Side-chain swaps in a minibinder against an F420 reductase

The target is an NADPH-dependent F420 reductase from Nitriliruptor sp., possibly a single domain of it: MSGPVAIIGGTGAMGRGLAARLALAGVEVVLGSRDAARGAAAAATLTDELGTGAAAITGTDNATAGAAAVVVLAVPYDGFEANLDSIAQTATTSVIVSMVNPLAFDRRGAYPITVAAGSIAEHIAERFPEARVVSAFNTVAAPVLGALDRPVDEDILVAGDDPEAVDLVVDLADRIEGARGVAVGALRLSMVLESLTPVLIGVNKRYRTHAGVRFSRLQVD

The starting design is a minibinder of 63 residues: SAIRYALQIYLMDTDEFFEVVQEVLGIDDDDYEDEDEDERFDRLLRLSEENPEEIIDYLDENY

Here is the predicted structure of the unmutated complex.
């Protein structure tokens, strides 16, 4: 693919973990942050940690990063609209990858929030009508991405309406050690991908682990 | 909020999150023996909302 993959929210634990995995897989990354100095500092730190075997990681403000052809939203649900605001002028025709999971909680644990558009990914598609929106990486915990001494060992479920954007994101997931990209269908399935997180939280609690998703009996090349 | 951050980023259950809050803030449940589970939930949630950055920093450093 041409050009770097931008990661919005790239200075947080999720963004740093994803950036490291992609860079180790030979994918150039630009980290977006609220300001360019924070982005650049995070990129320098990560570059020092990864050494000479990784693709380039640079950092800048979100608006500049959003001009990339592929833009990943590695931001929590709280405050995600502000991050969309920051790329609203530049990510207008990008492939936008949403990792955002709308969760609520109560005394019984986490549960999914109902979203008027059906899902956060569909909301983003309404807001960016010329972008190609894909849901992916919704089920991967930051510690799994950040534990660079081990493979991810999960399926990365990919939902989207544009076949080329879906294939691009499947290819990105396939580059990550131990990960397998799996196209699961249309963007309307995003509510399912976004809602798996409460299930995984429950499993993690009961079994004291960092569970992921894998499709049994699936062979992909 | 720190709780939503832990749920969303670390896929951490609310009980585990409250263990983190107690660790970070140095809280001992023995000081609240007459409290029921709802009162404990409300207290720890409120305390986590007063100290979100400290809790998030701890998560990012230790998890």
């Amino acid at each position: 693919m041409s050009g770097p993959v931008a990661i919005i929210g790239g200075t947080g634990a999720m963004g740093r973990g994803l950036a490291a995995r992609l860079a180790l897989a030979g994918v150039e990354v630009v980290l977006g942050s609220r300001d360019a100095a924070r982005g650049a500092a995070a990129a320098a730190t990560l570059t020092d940690e990864l050494g000479t075997g990784a693709a380039a990681i640079t950092g800048t403000d979100n608006a500049t990063a959003g001009a990339a052809a592929v833009v990943v939203l590695a931001v929590p649900y709280d405050g995600f609209e502000a991050n969309l605001d920051s790329i609203a002028q530049t990510a207008t025709t990008s492939v936008i990858v949403s990792m955002v999971n709308p969760l609520a909680f109560d005394r019984r644990g986490a549960y999914p929030i109902t979203v008027a558009a059906g899902s956060i990914a569909e909301h983003i598609a309404e807001r960016f009508p010329e972008a190609r929106v894909v849901s992916a990486f919704n089920t991967v915990a930051a510690p799994v991405l950040g534990a660079l001494d081990r493979p991810v060992d999960e399926d990365i479920l990919v939902a989207g309406d544009d076949p080329e954007a879906v294939d691009l994101v499947v290819d990105l997931a396939d580059r990550i050690e131990g990960a397998r990209g799996v196209a699961v269908g249309a963007l309307r399935l995003s509510m399912v991908l976004e809602s798996l997180t409460p299930v995984l939280i429950g499993v993690n609690k009961r079994y004291r682990t960092h569970a992921g998703v894998r499709f049994s009996r699936l062979q992909v090349d | 909020s720190a709780i939503r951050y832990a749920l969303q980023i670390y896929l951490m259950d609310t009980d585990e999150f409250f263990e983190v809050v107690q660790e970070v803030l140095g809280i001992d449940d023995d000081d609240y023996e007459d409290e029921d589970e709802d009162e404990r939930f409300d207290r720890l949630l409120r305390l986590s909302e007063e100290n979100p950055e400290e809790i998030i920093d701890y998560l990012d450093e230790n998890y």

The binder's first helix lies across the site, between the target's Pro76 to Asp78 loop, its strand at Leu103 and Phe105, and its Ala141 to Pro143 segment. The loop that follows meets the target helix running from Thr197 to Lys205, while the binder's third helix covers target Phe105 to Arg107. All structures and binding effects here are computed, not measured, and may be mistaken. Each step alters the parent, meaning the best design so far.

With p.Asp13Asn, predicted binding comes out about equal to the parent's. Both side chains rest against the target's Lys205, so a negative charge seems dispensable at this loop position. Elsewhere, binder Gln8 gains hydrogen bonds while binder Ser1 loses its own. The swap is not kept.

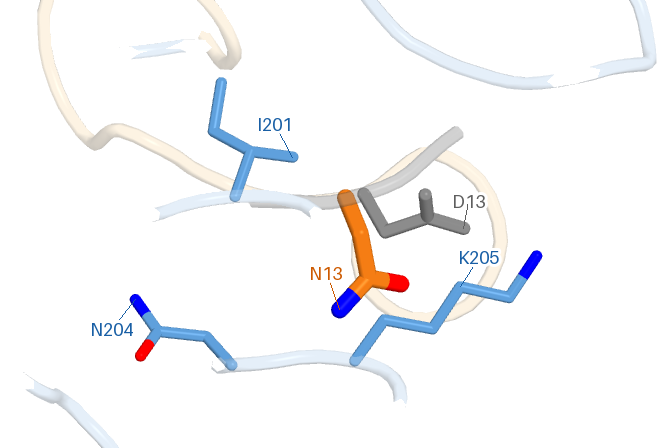
The p.Asp13Asn swap beside target Asn204 and Lys205, with the old side chain gray, the new one orange and target residues blue. Only one of the repeated predictions is pictured each time, with dashes for its possible hydrogen bonds; only those that persist from model to model count as bonds in the text.

The swap p.Tyr5Glu is predicted to leave binding as it is. Tyrosine only grazes the target's Ala13, and glutamate only grazes its Pro76, suggesting a peripheral position. A salt bridge appears between binder Asp60 and target Arg16 without evident benefit, and the parent stands.

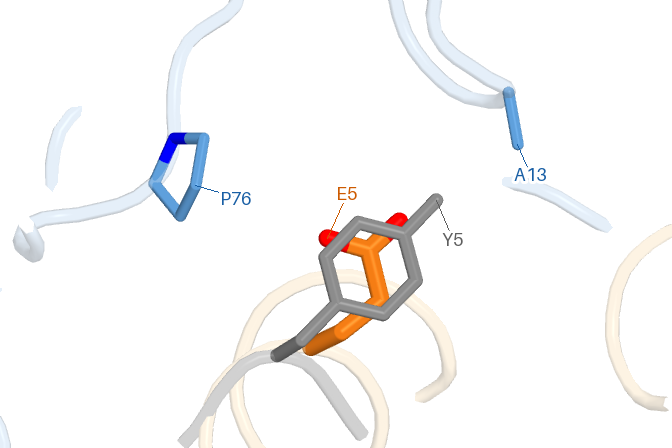
The p.Tyr5Glu swap with target Ala13 and Pro76.

For the p.Gln8Tyr variant, modelled binding deteriorates sharply. Glutamine fits against the target's Pro76, Tyr77 and Leu103 and hydrogen-bonds to the backbone of Tyr77 and Asn101. With tyrosine, the binder cannot be placed reliably. A rigid ring is plausibly too bulky for a recess that suits a slender polar chain, and the swap is dropped.

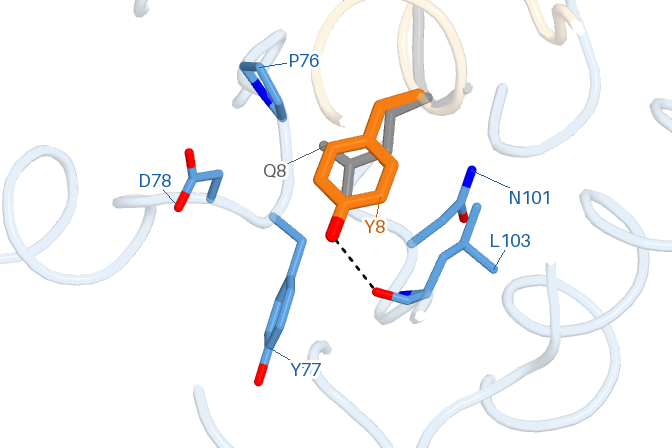
The p.Gln8Tyr swap with target Pro76, Tyr77, Asn101 and Leu103.

Computed against the parent, p.Ser1Arg/p.Leu7Phe is flat for binding. Arginine gives up serine's hydrogen bonds to the target's Asp78. Phenylalanine keeps leucine's hydrophobic contacts with target Phe105, Ala110 and Ile201 and adds Leu103. A loss may offset a gain, but the effects cannot be separated, and neither swap is retained.

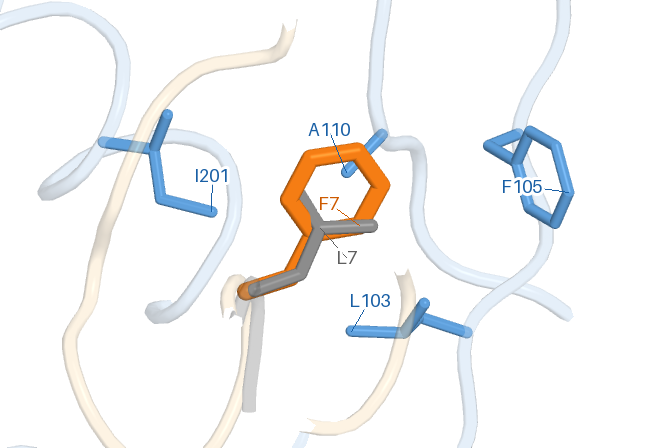
The p.Leu7Phe swap with target Leu103, Phe105, Ala110 and Ile201.

With p.Leu11Thr, expected binding roughly matches the parent's. Leucine touches the target's Ala141, Thr197, Leu200 and Ile201, and its backbone bonds to Asn204. The shorter threonine keeps only the Ala141 contact and that backbone bond, but adds a side-chain hydrogen bond to Asn204. Polar bonding may compensate for lost packing. Leucine stays for the next step.

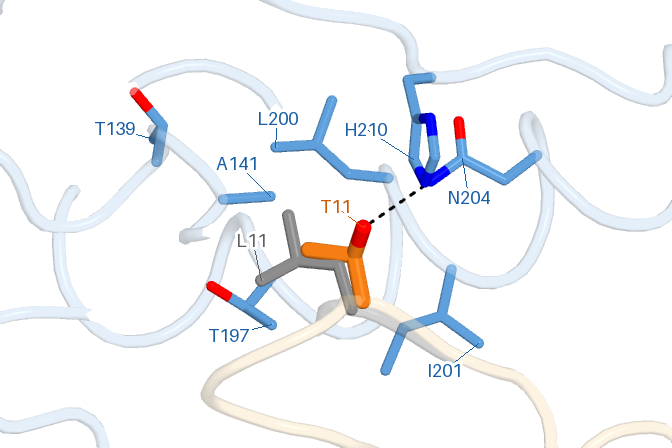
The p.Leu11Thr swap with target Ala141, Leu200, Ile201 and Asn204.

The swap p.Tyr10Phe strengthens predicted binding. The ring still lies on the target's Pro143 and, without its hydroxyl, also meets Ala13, a nonpolar pairing that probably suits phenylalanine better. Binder Asp60 also settles against target Gly12 and forms hydrogen bonds with Ala13 and Arg16, so some benefit may be indirect. This variant becomes the parent.

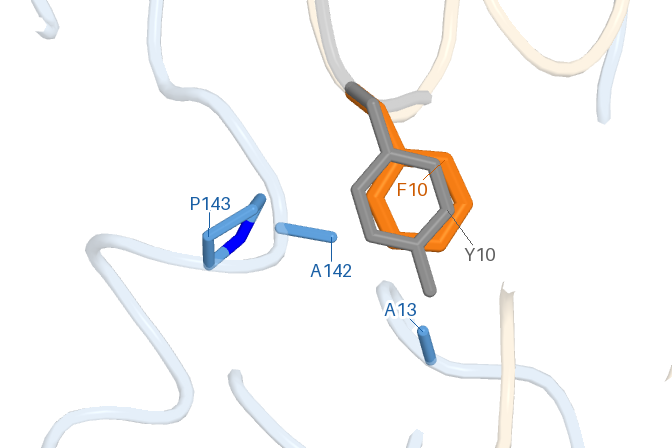
The p.Tyr10Phe swap with target Ala13 and Pro143.

For the p.Leu11Gln/p.Glu37Asp variant, computed binding improves. Glutamine gives up leucine's contacts with target Thr197 and Ile201 but stays against Ala141 and Leu200. Its amide hydrogen-bonds to Asn204 and reaches the backbone of Thr139, which threonine does not. Binder residue 37 has no lasting target contact in either form, making glutamine the likelier cause, although no variant isolates it. Both swaps are carried forward.

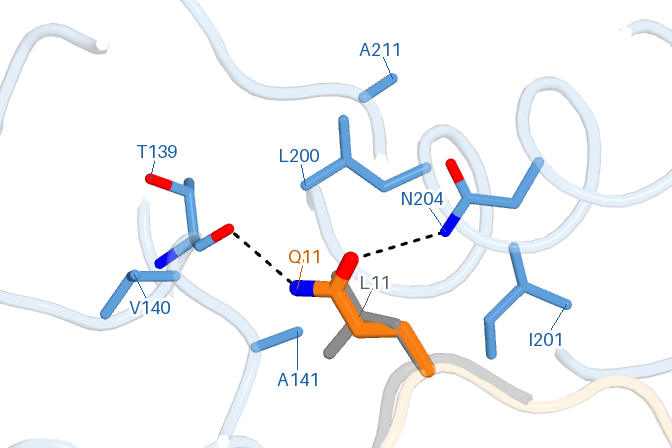
The p.Leu11Gln swap with target Thr139, Ala141, Leu200 and Asn204.

Compared with the parent, p.Gln8Glu is computed to be positive for binding. In this parent, glutamine holds only the target's Pro76 and the Tyr77 backbone. Glutamate keeps these, nestles against Tyr77 and Asn101, and restores the hydrogen bond to the Asn101 backbone. Unlike tyrosine, it preserves glutamine's shape, and its carboxylate may be a better acceptor for backbone NH groups. Binder Ile9 gains contact with target Pro76, while binder Gln11 loses its side-chain bond to target Asn204. The swap joins the parent.

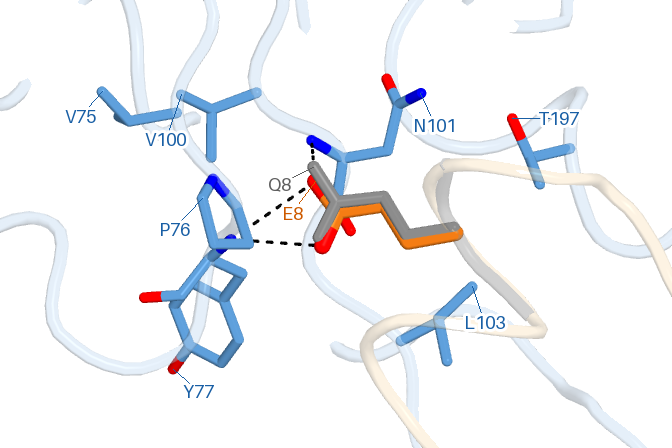
The p.Gln8Glu swap with target Pro76, Tyr77 and Asn101.

With p.Asp28Ser, modelled binding comes out much like the parent's. This binder loop position makes no sustained contact with the target before or after, which may explain why its charge matters little. The swap is set aside.

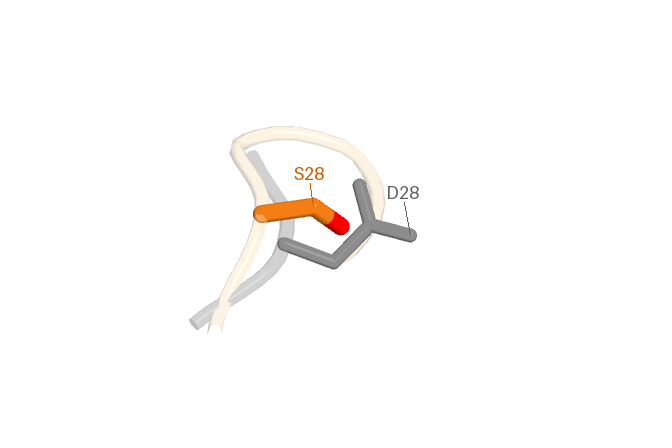
The p.Asp28Ser swap, with no target residue near enough to be drawn.

The swap p.Tyr63Trp leaves predicted binding essentially unaltered. Either ring at the binder's C terminus merely brushes the target's Pro143, so the extra aromatic surface finds nothing more to cover. Tyrosine remains.

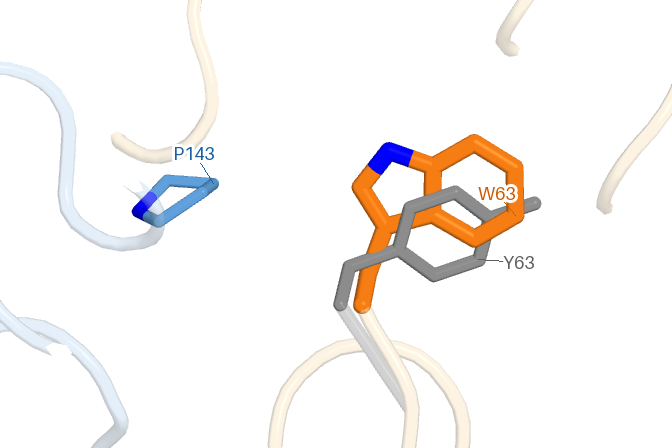
The p.Tyr63Trp swap with target Pro143.

For the p.Leu45Lys variant, binding is expected to persist unchanged. Lysine lies on the target's Phe105 as leucine does, presumably using its hydrocarbon stem. The parent is retained.

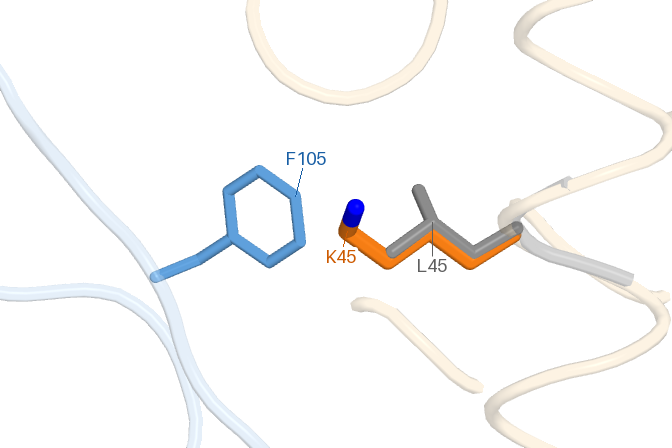
The p.Leu45Lys swap with target Phe105.

Computed against the parent, p.Asp42Val/p.Asp60Trp is strongly negative for binding. Binder residue 42, though initially paired with target Arg107, has no steady contact in either this parent or the variant. Tryptophan at binder position 60 leans on the target's Arg16 but loses the Gly12 contact and the hydrogen bonds to Ala13 and Arg16. Binder Glu8 also releases target Asn101, and binder Leu7 leaves target Leu103. Despite some new contacts elsewhere, the bulky ring may unsettle the fit, though valine could share the responsibility. Both swaps are discarded.

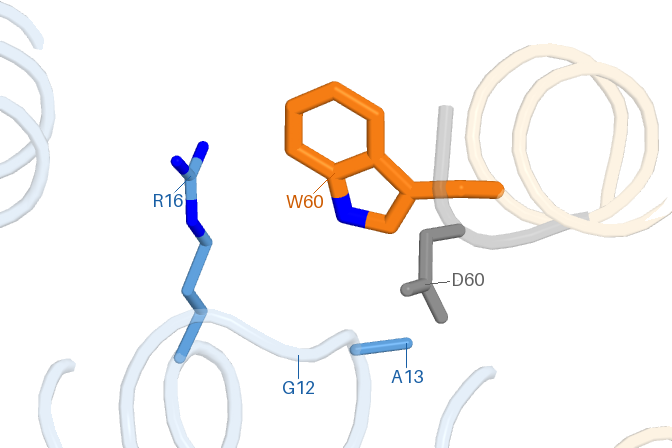
The p.Asp60Trp swap with target Gly12, Ala13 and Arg16.

With p.Leu45Val, predicted binding comes out level with the parent's. The smaller side chain still reaches the target's Phe105, so leucine's length appears unnecessary. The swap is not adopted.

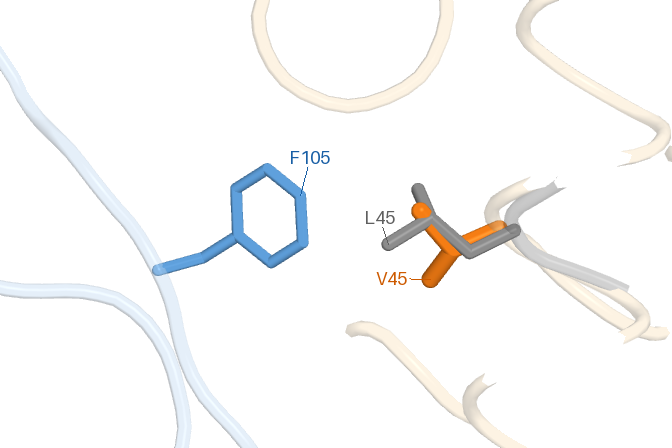
The p.Leu45Val swap with target Phe105.

The swap p.Phe41Tyr leaves modelled binding about where it was. Phenylalanine spans the target's Phe105, Asp106 and Arg107. Tyrosine remains on Arg107 and trades the other packing for a hydrogen bond to the Asp106 backbone, apparently an even exchange. Phenylalanine stays.

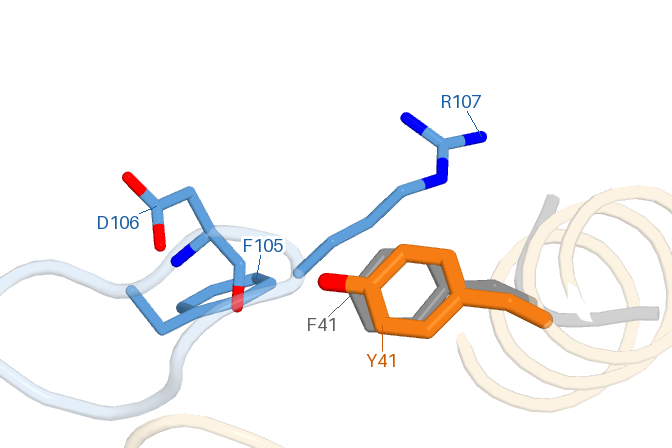
The p.Phe41Tyr swap with target Phe105, Asp106 and Arg107.

For the p.Asp13Met variant, computed binding deteriorates. Methionine still touches the target's Lys205, but binder Asp15 loses its salt bridge to that lysine, and binder Gln11 loses its backbone bond to target Asn204. Since asparagine was tolerated in an earlier parent, the loop may depend on a short polar residue more than on charge. Aspartate is kept.

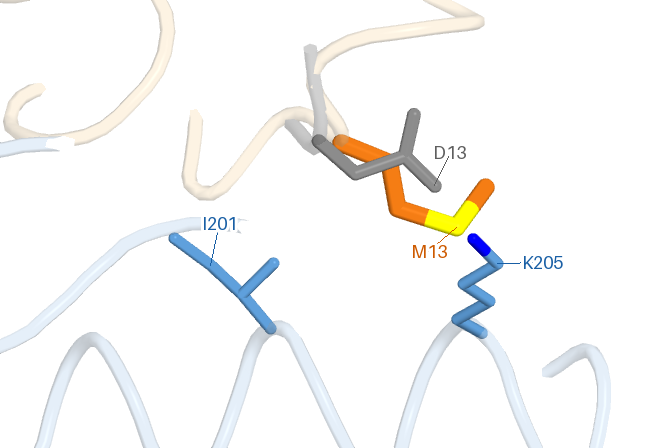
The p.Asp13Met swap with target Ile201 and Lys205.

Against the parent, p.Leu45Ile is computed to be flat for binding. Isoleucine meets the target's Phe105 just as leucine, lysine and valine do, consistent with an undemanding contact. The parent stands.

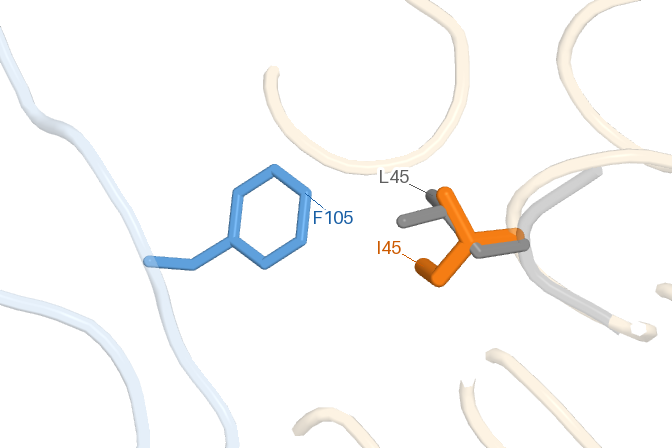
The p.Leu45Ile swap with target Phe105.

The best design overall carries p.Gln8Glu/p.Tyr10Phe/p.Leu11Gln/p.Glu37Asp and is predicted to bind far better than the start, with a confidently modelled interface: SAIRYALEIFQMDTDEFFEVVQEVLGIDDDDYEDEDDDERFDRLLRLSEENPEEIIDYLDENY

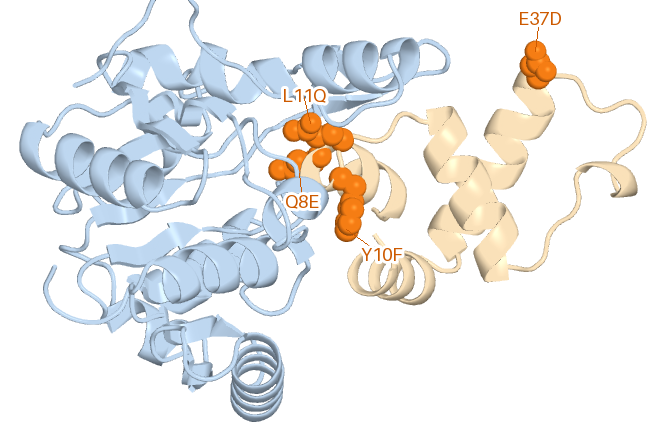
The final complex, with the target pale blue, the binder pale orange and side chains that differ from the start as orange spheres.

For this target, the predictions favor an interface centred on the binder's first helix and the loop after it. They favor glutamate at position 8, bonding to the backbone of target Tyr77 and Asn101, and phenylalanine at 10, against target Ala13 and Pro143. Glutamine at 11, reaching target Thr139, probably helps, and position 13 appears to need a short polar residue. Binder Ile3, Leu7 and Phe41 cover the hydrophobic patch around target Phe105, while Ile9 pairs its backbone with that of target Ala142. Salt bridges link binder Arg4, Asp15 and Asp38 to target Asp78, Lys205 and Arg107, respectively, though these binder residues were never varied.

Binder positions 5, 28, 45 and 63 tolerate the swaps tried but gain nothing from them. The predictions disfavor tyrosine at 8, methionine at 13, and the combination of valine at 42 with tryptophan at 60, each of which puts a bulkier or greasier side chain in place of a polar one.